# Designing a minibinder against the ferric uptake regulation protein

The surface this binder covers on the ferric uptake regulation protein is mostly helical. A leucine, an alanine and two tyrosines offer places for nonpolar side chains to settle, with charged and polar residues around them. The binder is a helical miniprotein of 68 residues.

Target sequence: MNGERMETHDLRKVGLKVTHPRMRILELLEQKSNQHHLSAEDIYRQLLDHGDEIGLATVYRVLTQFEAAGLVLKHNFEGGQAVYELDRGGHHDHMVDVDTGHVIEFESEEIEALQRQIAAKHGYELEEHSLVLYVRKKRPR

Starting binder sequence: DSEFFRKLLVKEFAEYLRPDPDNAKELIKTLEGMPPEIGIKIYKEVLKKLSPKEQKEVKKIVKEYLNQ

Co-folded model of the target and the binder:
């Protein structure tokens, strides 16, 4: 009977040995509660909040290993630290709140249709795109 | 806030290097993922935390790594 955690399977699938820091960091990235994009410092703070004795240098090293192995995507948005998310194979675009650094995922078929039309108008077929919107909240407090 | 995390990272990378200078390879791979200005600054600060003997060993390994 396989009672093994999903994180253990993910690590072994990419050829990484299972270690406590790798499991914990992967678990945090898989949480669906509020935020799918975390900086190394965000991850470190969350580990501290859970009483884990995992250093910031270890967090950076593990994230570098995960990126090299294809487990995570790294984003260097303007005005902020690099953030990491699991590589789920799907496509989405990003909004970045310029006041908080909060990252919001979105997809828009309307935008993609326009992108394809622009490419075709110039004689090209769209292969890939990357879109980042830098935003801030409208409502006064 | 960012200065706090930078100082913590510098301290912890120095501790990572002391047991085994070959850990410098993994350190450089990690720093290469940062903006060059920041990575270079962290590397120099890490070296300052090491003894002269340790600095010499780490610099040799880093030079060999970068020349490939």

All structures and binding effects described here are computed predictions, with no laboratory measurement behind them.

The binder's first helix supplies most of the interface. Its F5, L8, L9 and E12 gather around target L56, while F13 and Y16 reach target R61. From the second helix and the following loop, binder E26 meets target R61 and Q65, binder T30 and M34 rest on target Y60, and the backbone of binder G33 hydrogen-bonds to target K74.

Each mutant is made from the best design so far and compared with it. Every swap is in the binder.

## The first helix and the patch around target L56

Is L8E a neutral change as far as binding goes?

Result: No, it is predicted to be very detrimental. Binder L8 lies against target Y44 and L56, and with glutamate there the model finds no convincing way to place the binder. A likely reason is that a negative charge on a fairly short side chain is costly to shield from water. Leucine stays.

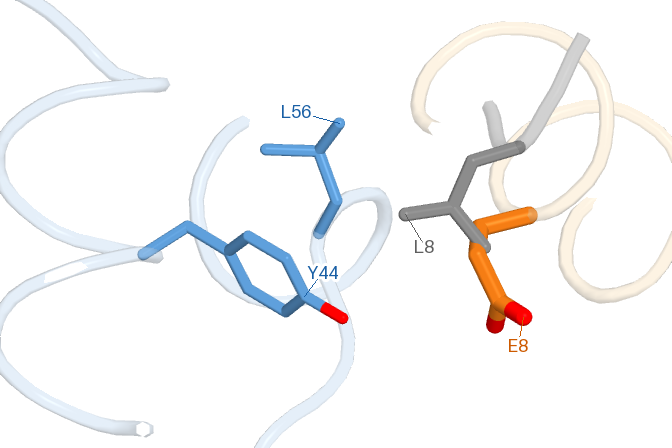
The L8E swap beside target Y44 and L56, with the old side chain in gray, the new one in orange and target residues in blue. The close-ups each come from a single predicted structure, whose polar contacts are dashed; the text follows the consensus of the predictions, so the two can differ.

Is L9K tolerated without loss of affinity?

Result: No, predicted affinity falls sharply. Binder L9 nestles among target L56, A57 and Y60, and the lysine mutant has no reliable bound position. Burying a charge in this nonpolar spot is probably too expensive, and the swap is dropped.

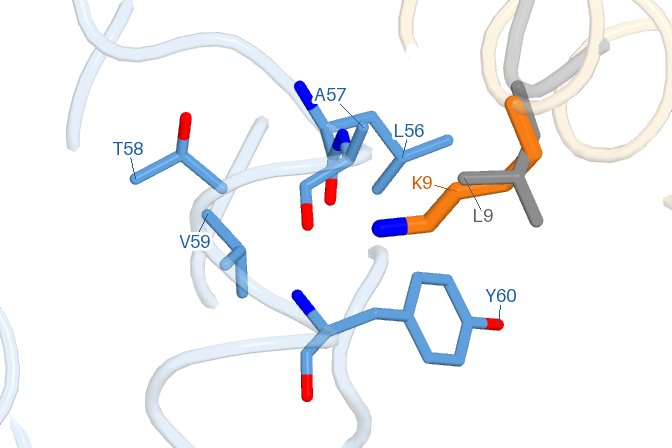
The L9K mutant laid onto the earlier design's pose, with target L56, A57, T58, V59 and Y60.

True or false: a mutant with L8Y, F13W and M34V binds about as well as the best design so far?

Result: False; it is predicted to bind far worse. Originally, binder L8 touches target Y44 and L56, binder F13 touches target A57 and R61, and binder M34 touches target Y60. The mutant cannot be placed with confidence. Bigger rings may crowd the first helix while valine falls short of its partner, but these effects cannot be separated. None is kept.

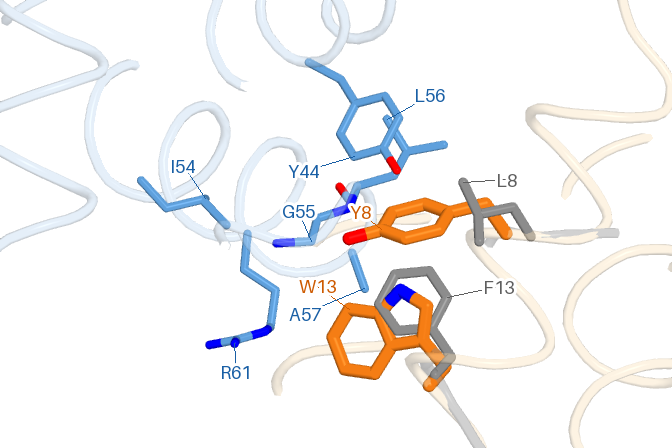
L8Y and F13W laid onto the earlier design's pose, with target Y44, I54, G55, L56, A57 and R61.

Should we worry that F5R, G33E and M34D together might wreck binding?

Result: Yes, binding is predicted to worsen greatly. Binder F5 spreads across target E41, Y44, R45 and L56, while binder G33 and M34 hold target K74 and Y60 respectively. With all three charged, no dependable complex emerges. Lost nonpolar packing is a plausible cause, though no single swap can be blamed. The starting design stands.

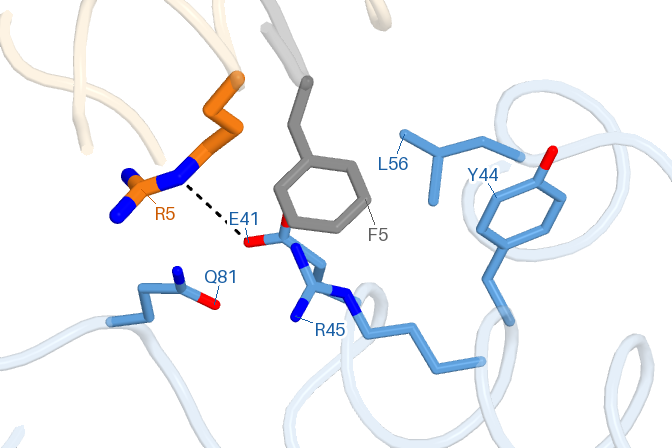
The F5R swap among target E41, Y44, R45, L56 and Q81.

## Around the binding face, from the third helix to target R61

Does K44R leave binding where it is?

Result: Yes, it is predicted to be about neutral. Binder position 44 lies in the third helix, where neither lysine nor arginine makes lasting contact with the target. The swap preserves the positive charge and is not carried forward.

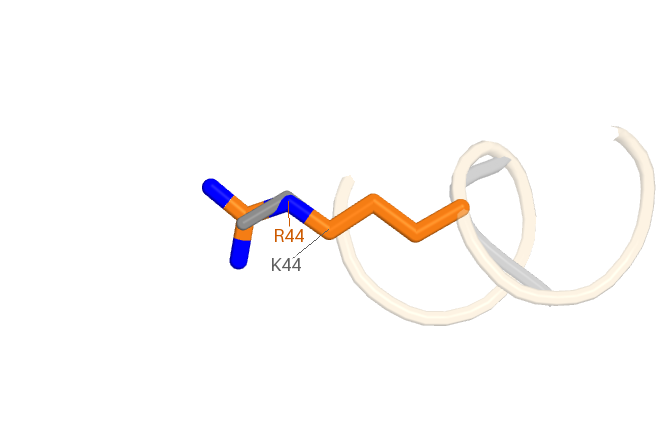
The K44R swap, with no target residue close enough to be drawn.

Can the binder take D1L, L9I and K29I without losing affinity?

Result: No, modelled affinity drops. Binder D1 only grazes target R45, and binder K29 only grazes target T64, whereas L9 sits against target L56, A57 and Y60. The mutant's placement is uncertain. Isoleucine branches closer to the backbone than leucine and may fit position 9 poorly, though the other swaps could contribute. All three are discarded.

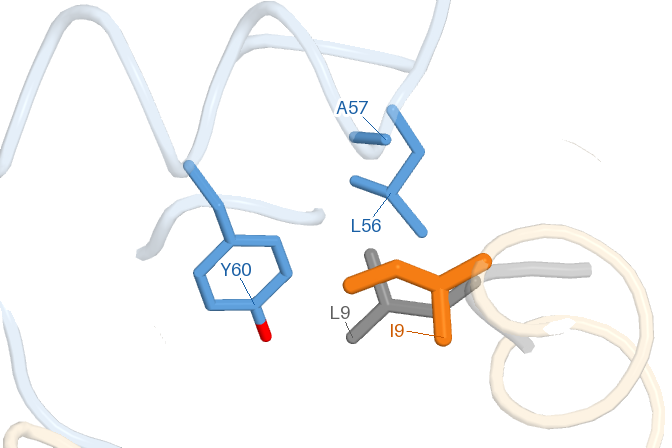
The L9I swap beside target L56, A57 and Y60.

True or false: the Y16F mutant and the best design so far bind about equally?

Result: False; the mutant is predicted to bind far better. The swap removes just a hydroxyl from the first helix, and the ring still lies against target R61. Nearby, binder E26 gains a salt bridge to that same arginine. Losing the hydroxyl may let the arginine settle where it can both touch the ring and pair with the glutamate. The Y16F mutant becomes the best design so far.

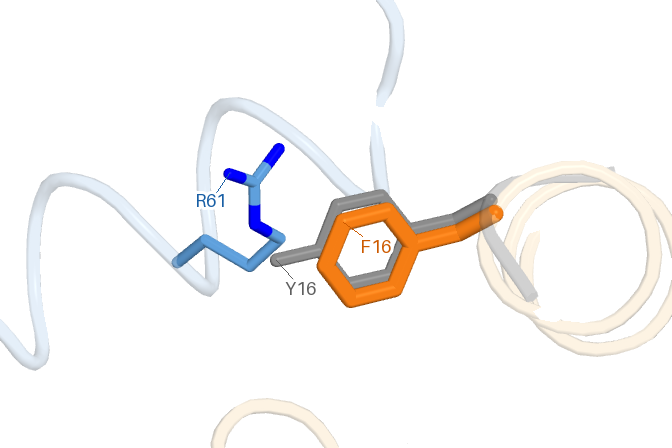
The Y16F swap beside target R61.

Is there reason to fear that L8P will damage binding?

Result: Yes, binding is expected to be much weaker. Proline gives up leucine's hold on target Y44 and L56, and new packing between binder E12 and target A57 does not compensate. Proline also lacks the backbone NH that helices use for hydrogen bonding, so it may distort the first helix. L8 remains.

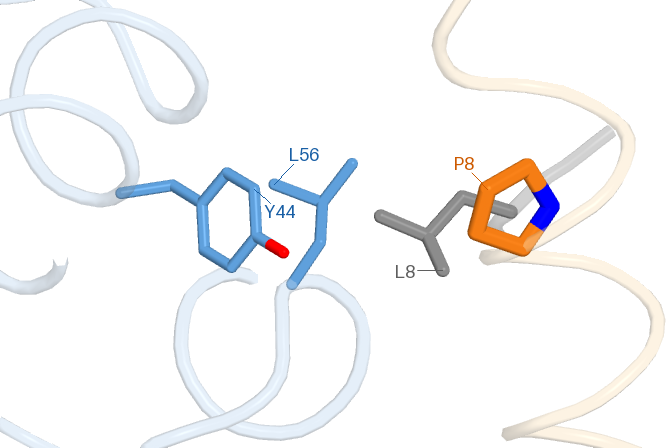
The L8P swap beside target Y44 and L56.

Is K53S neutral for binding?

Result: Yes, computed binding is about the same. Binder position 53 is in the fourth helix and has no persistent target partner as lysine or serine, which probably explains why losing the charge matters little. The design keeps its lysine.

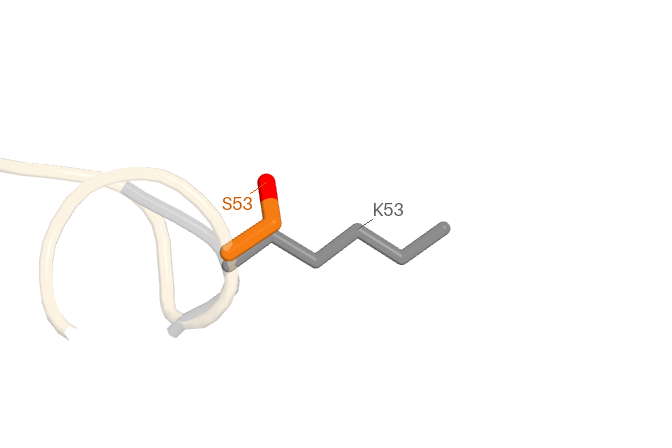
The K53S swap, with no target residue near enough to show.

## The surface around target Y60 and T64

Are L27M, T30V and E32L tolerated together without loss of affinity?

Result: Yes, and predicted affinity even improves. All three lie in the second helix, but only position 30 has steady target contacts, touching Y60 and R61 both before and after. Valine resembles threonine in shape, with a methyl in place of the hydroxyl, and may better suit the tyrosine ring and the arginine's hydrocarbon stem. The other swaps could help through the binder's fold, so the credit belongs to the group. All three join Y16F in the best design so far.

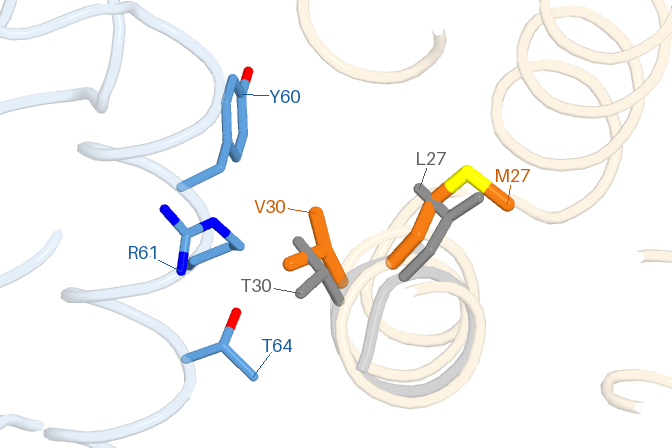
The T30V and L27M swaps, with target Y60, R61 and T64.

True or false: adding E12D, F16S and V30F leaves binding about the same?

Result: False; predicted binding is far worse. Binder E12 lies against target G55 and L56 and hydrogen-bonds to the backbone of L56 and A57. Binder F16 and V30 both touch target R61, with V30 also on target Y60. The mutant yields no trustworthy complex. Aspartate may be too short for those hydrogen bonds, serine removes a ring, and phenylalanine may overfill valine's space. Any of these could matter, and the set is dropped.

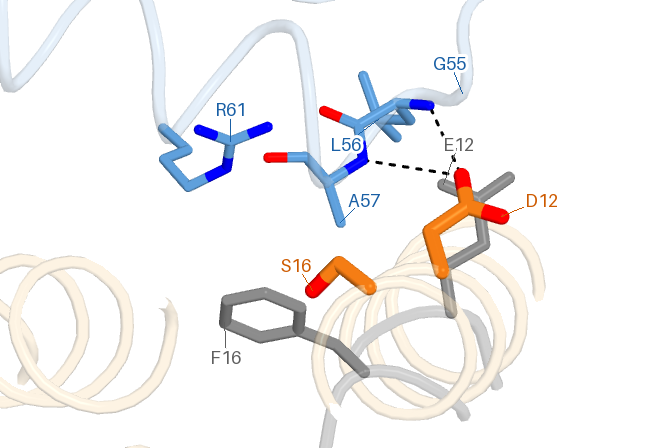
The E12D and F16S swaps, with target G55, L56, A57 and R61.

Should D22G, K29P and E54D make us nervous about binding?

Result: No, they are predicted to leave it roughly alone. Binder positions 22 and 54, in the second and fourth helices, have no stable target contact before or after. Proline 29 rests on target T64, which lysine only brushed, and binder V30 now reaches T64 too. That packing might offset the usual cost of glycine and proline in a helix. With no clear gain, the swaps are left behind.

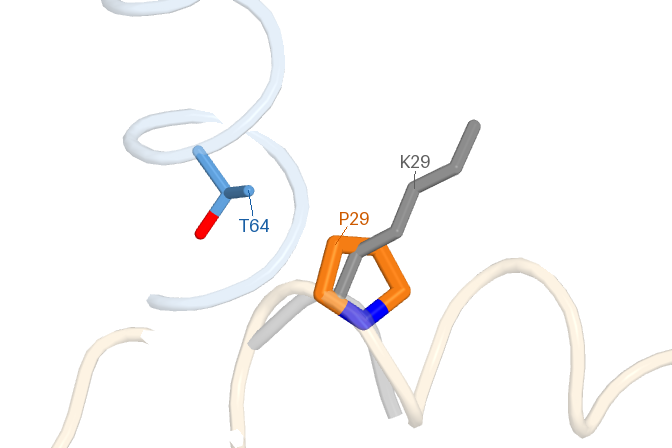
The K29P swap beside target T64.

## The flanks at target Y44 and R61

Is L8K a neutral change for binding?

Result: Yes, the prediction is about unchanged. Lysine preserves leucine's packing on target Y44 and L56 and adds a hydrogen bond to Y44. Its long hydrocarbon stem can apparently stand in for leucine while its charged tip reaches the tyrosine. Glutamate, which fares badly here, has a shorter stem and the opposite charge. The best design so far retains L8.

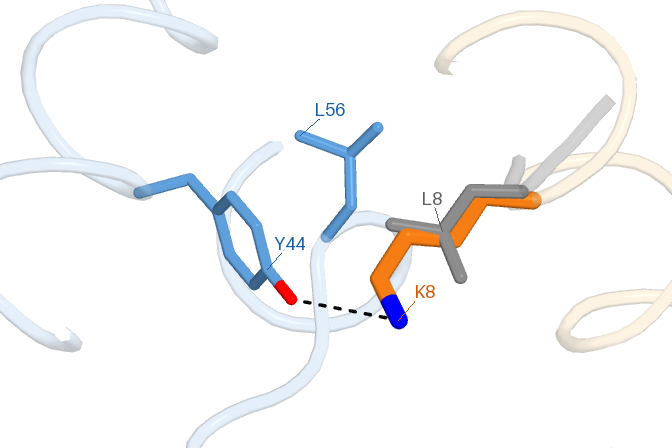
The L8K swap beside target Y44 and L56.

Is E26R tolerated with affinity intact?

Result: No, a large loss of affinity is predicted. The salt bridge to target R61 gives way to two positive charges close together. The binder shifts, and its F13 loses contact with that target arginine. Repulsion is the likely cause, and E26 stays.

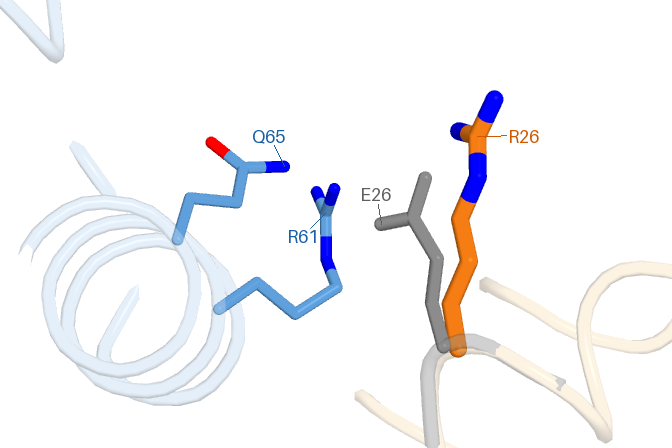
The E26R swap beside target R61 and Q65.

True or false: a mutant with F5V, L9F and F16L matches the best design so far in binding?

Result: False; its modelled binding is far weaker. Binder F5 normally spans target E41, Y44, R45 and L56, binder L9 fits against target L56, A57 and Y60, and binder F16 covers target R61. The model cannot settle on a position for the mutant. All three replacements are hydrophobic, which suggests that size and shape matter too, although their separate effects are unknown. None is adopted.

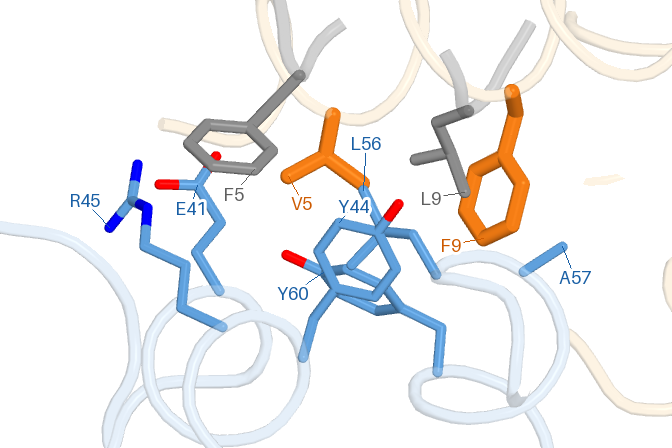
The L9F and F5V swaps, with target E41, Y44, R45, L56, A57 and Y60.

Should we worry that E26W might ruin binding?

Result: No, binding is predicted to stay about level. Tryptophan cannot form the salt bridge, but it lies against target A57 and R61. Binder F13, F16 and V30 all lose contact with R61, while F16 picks up target A57. The broad ring seems to make up for what is lost, so a negative charge is not essential here. The swap is not kept.

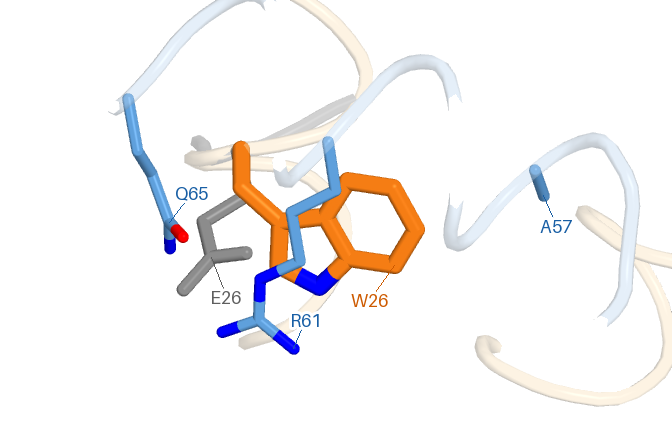
The E26W swap beside target A57, R61 and Q65.

## The whole interface

The best design overall carries Y16F, L27M, T30V and E32L. It is predicted to bind far better than the start, and its interface is modelled with confidence.

Final binder sequence: DSEFFRKLLVKEFAEFLRPDPDNAKEMIKVLLGMPPEIGIKIYKEVLKKLSPKEQKEVKKIVKEYLNQ

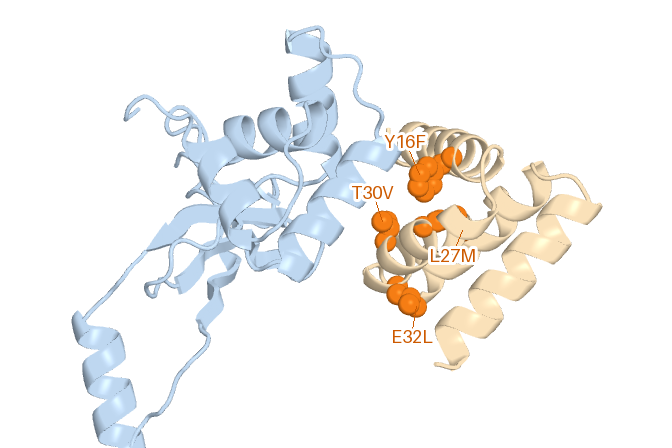
The final complex, with the target in pale blue, the binder in pale orange and side chains that differ from the start as orange spheres.

Around target L56, the predictions favor well-fitted nonpolar side chains: phenylalanine at binder position 5 and leucine at 8 and 9. Position 8 also accepts lysine. Binder E12 anchors this patch through hydrogen bonds to the target backbone.

Around target R61, they favor phenylalanine over tyrosine at binder position 16, alongside F13. Position 26 can pair with the arginine as glutamate or pack against it as tryptophan. Binder V30 and M34 cover target Y60, and the backbone of binder G33 holds target K74. The preferences at binder positions 5, 12, 13, 30, 33 and 34 are less certain, since they rest on contacts and combined swaps.

The predictions argue against glutamate or proline at binder position 8, lysine at 9 and arginine at 26, and against resizing several central side chains at once. They favor keeping the first helix's snug fit while trimming polar groups from the side chains that flank the salt bridge to target R61.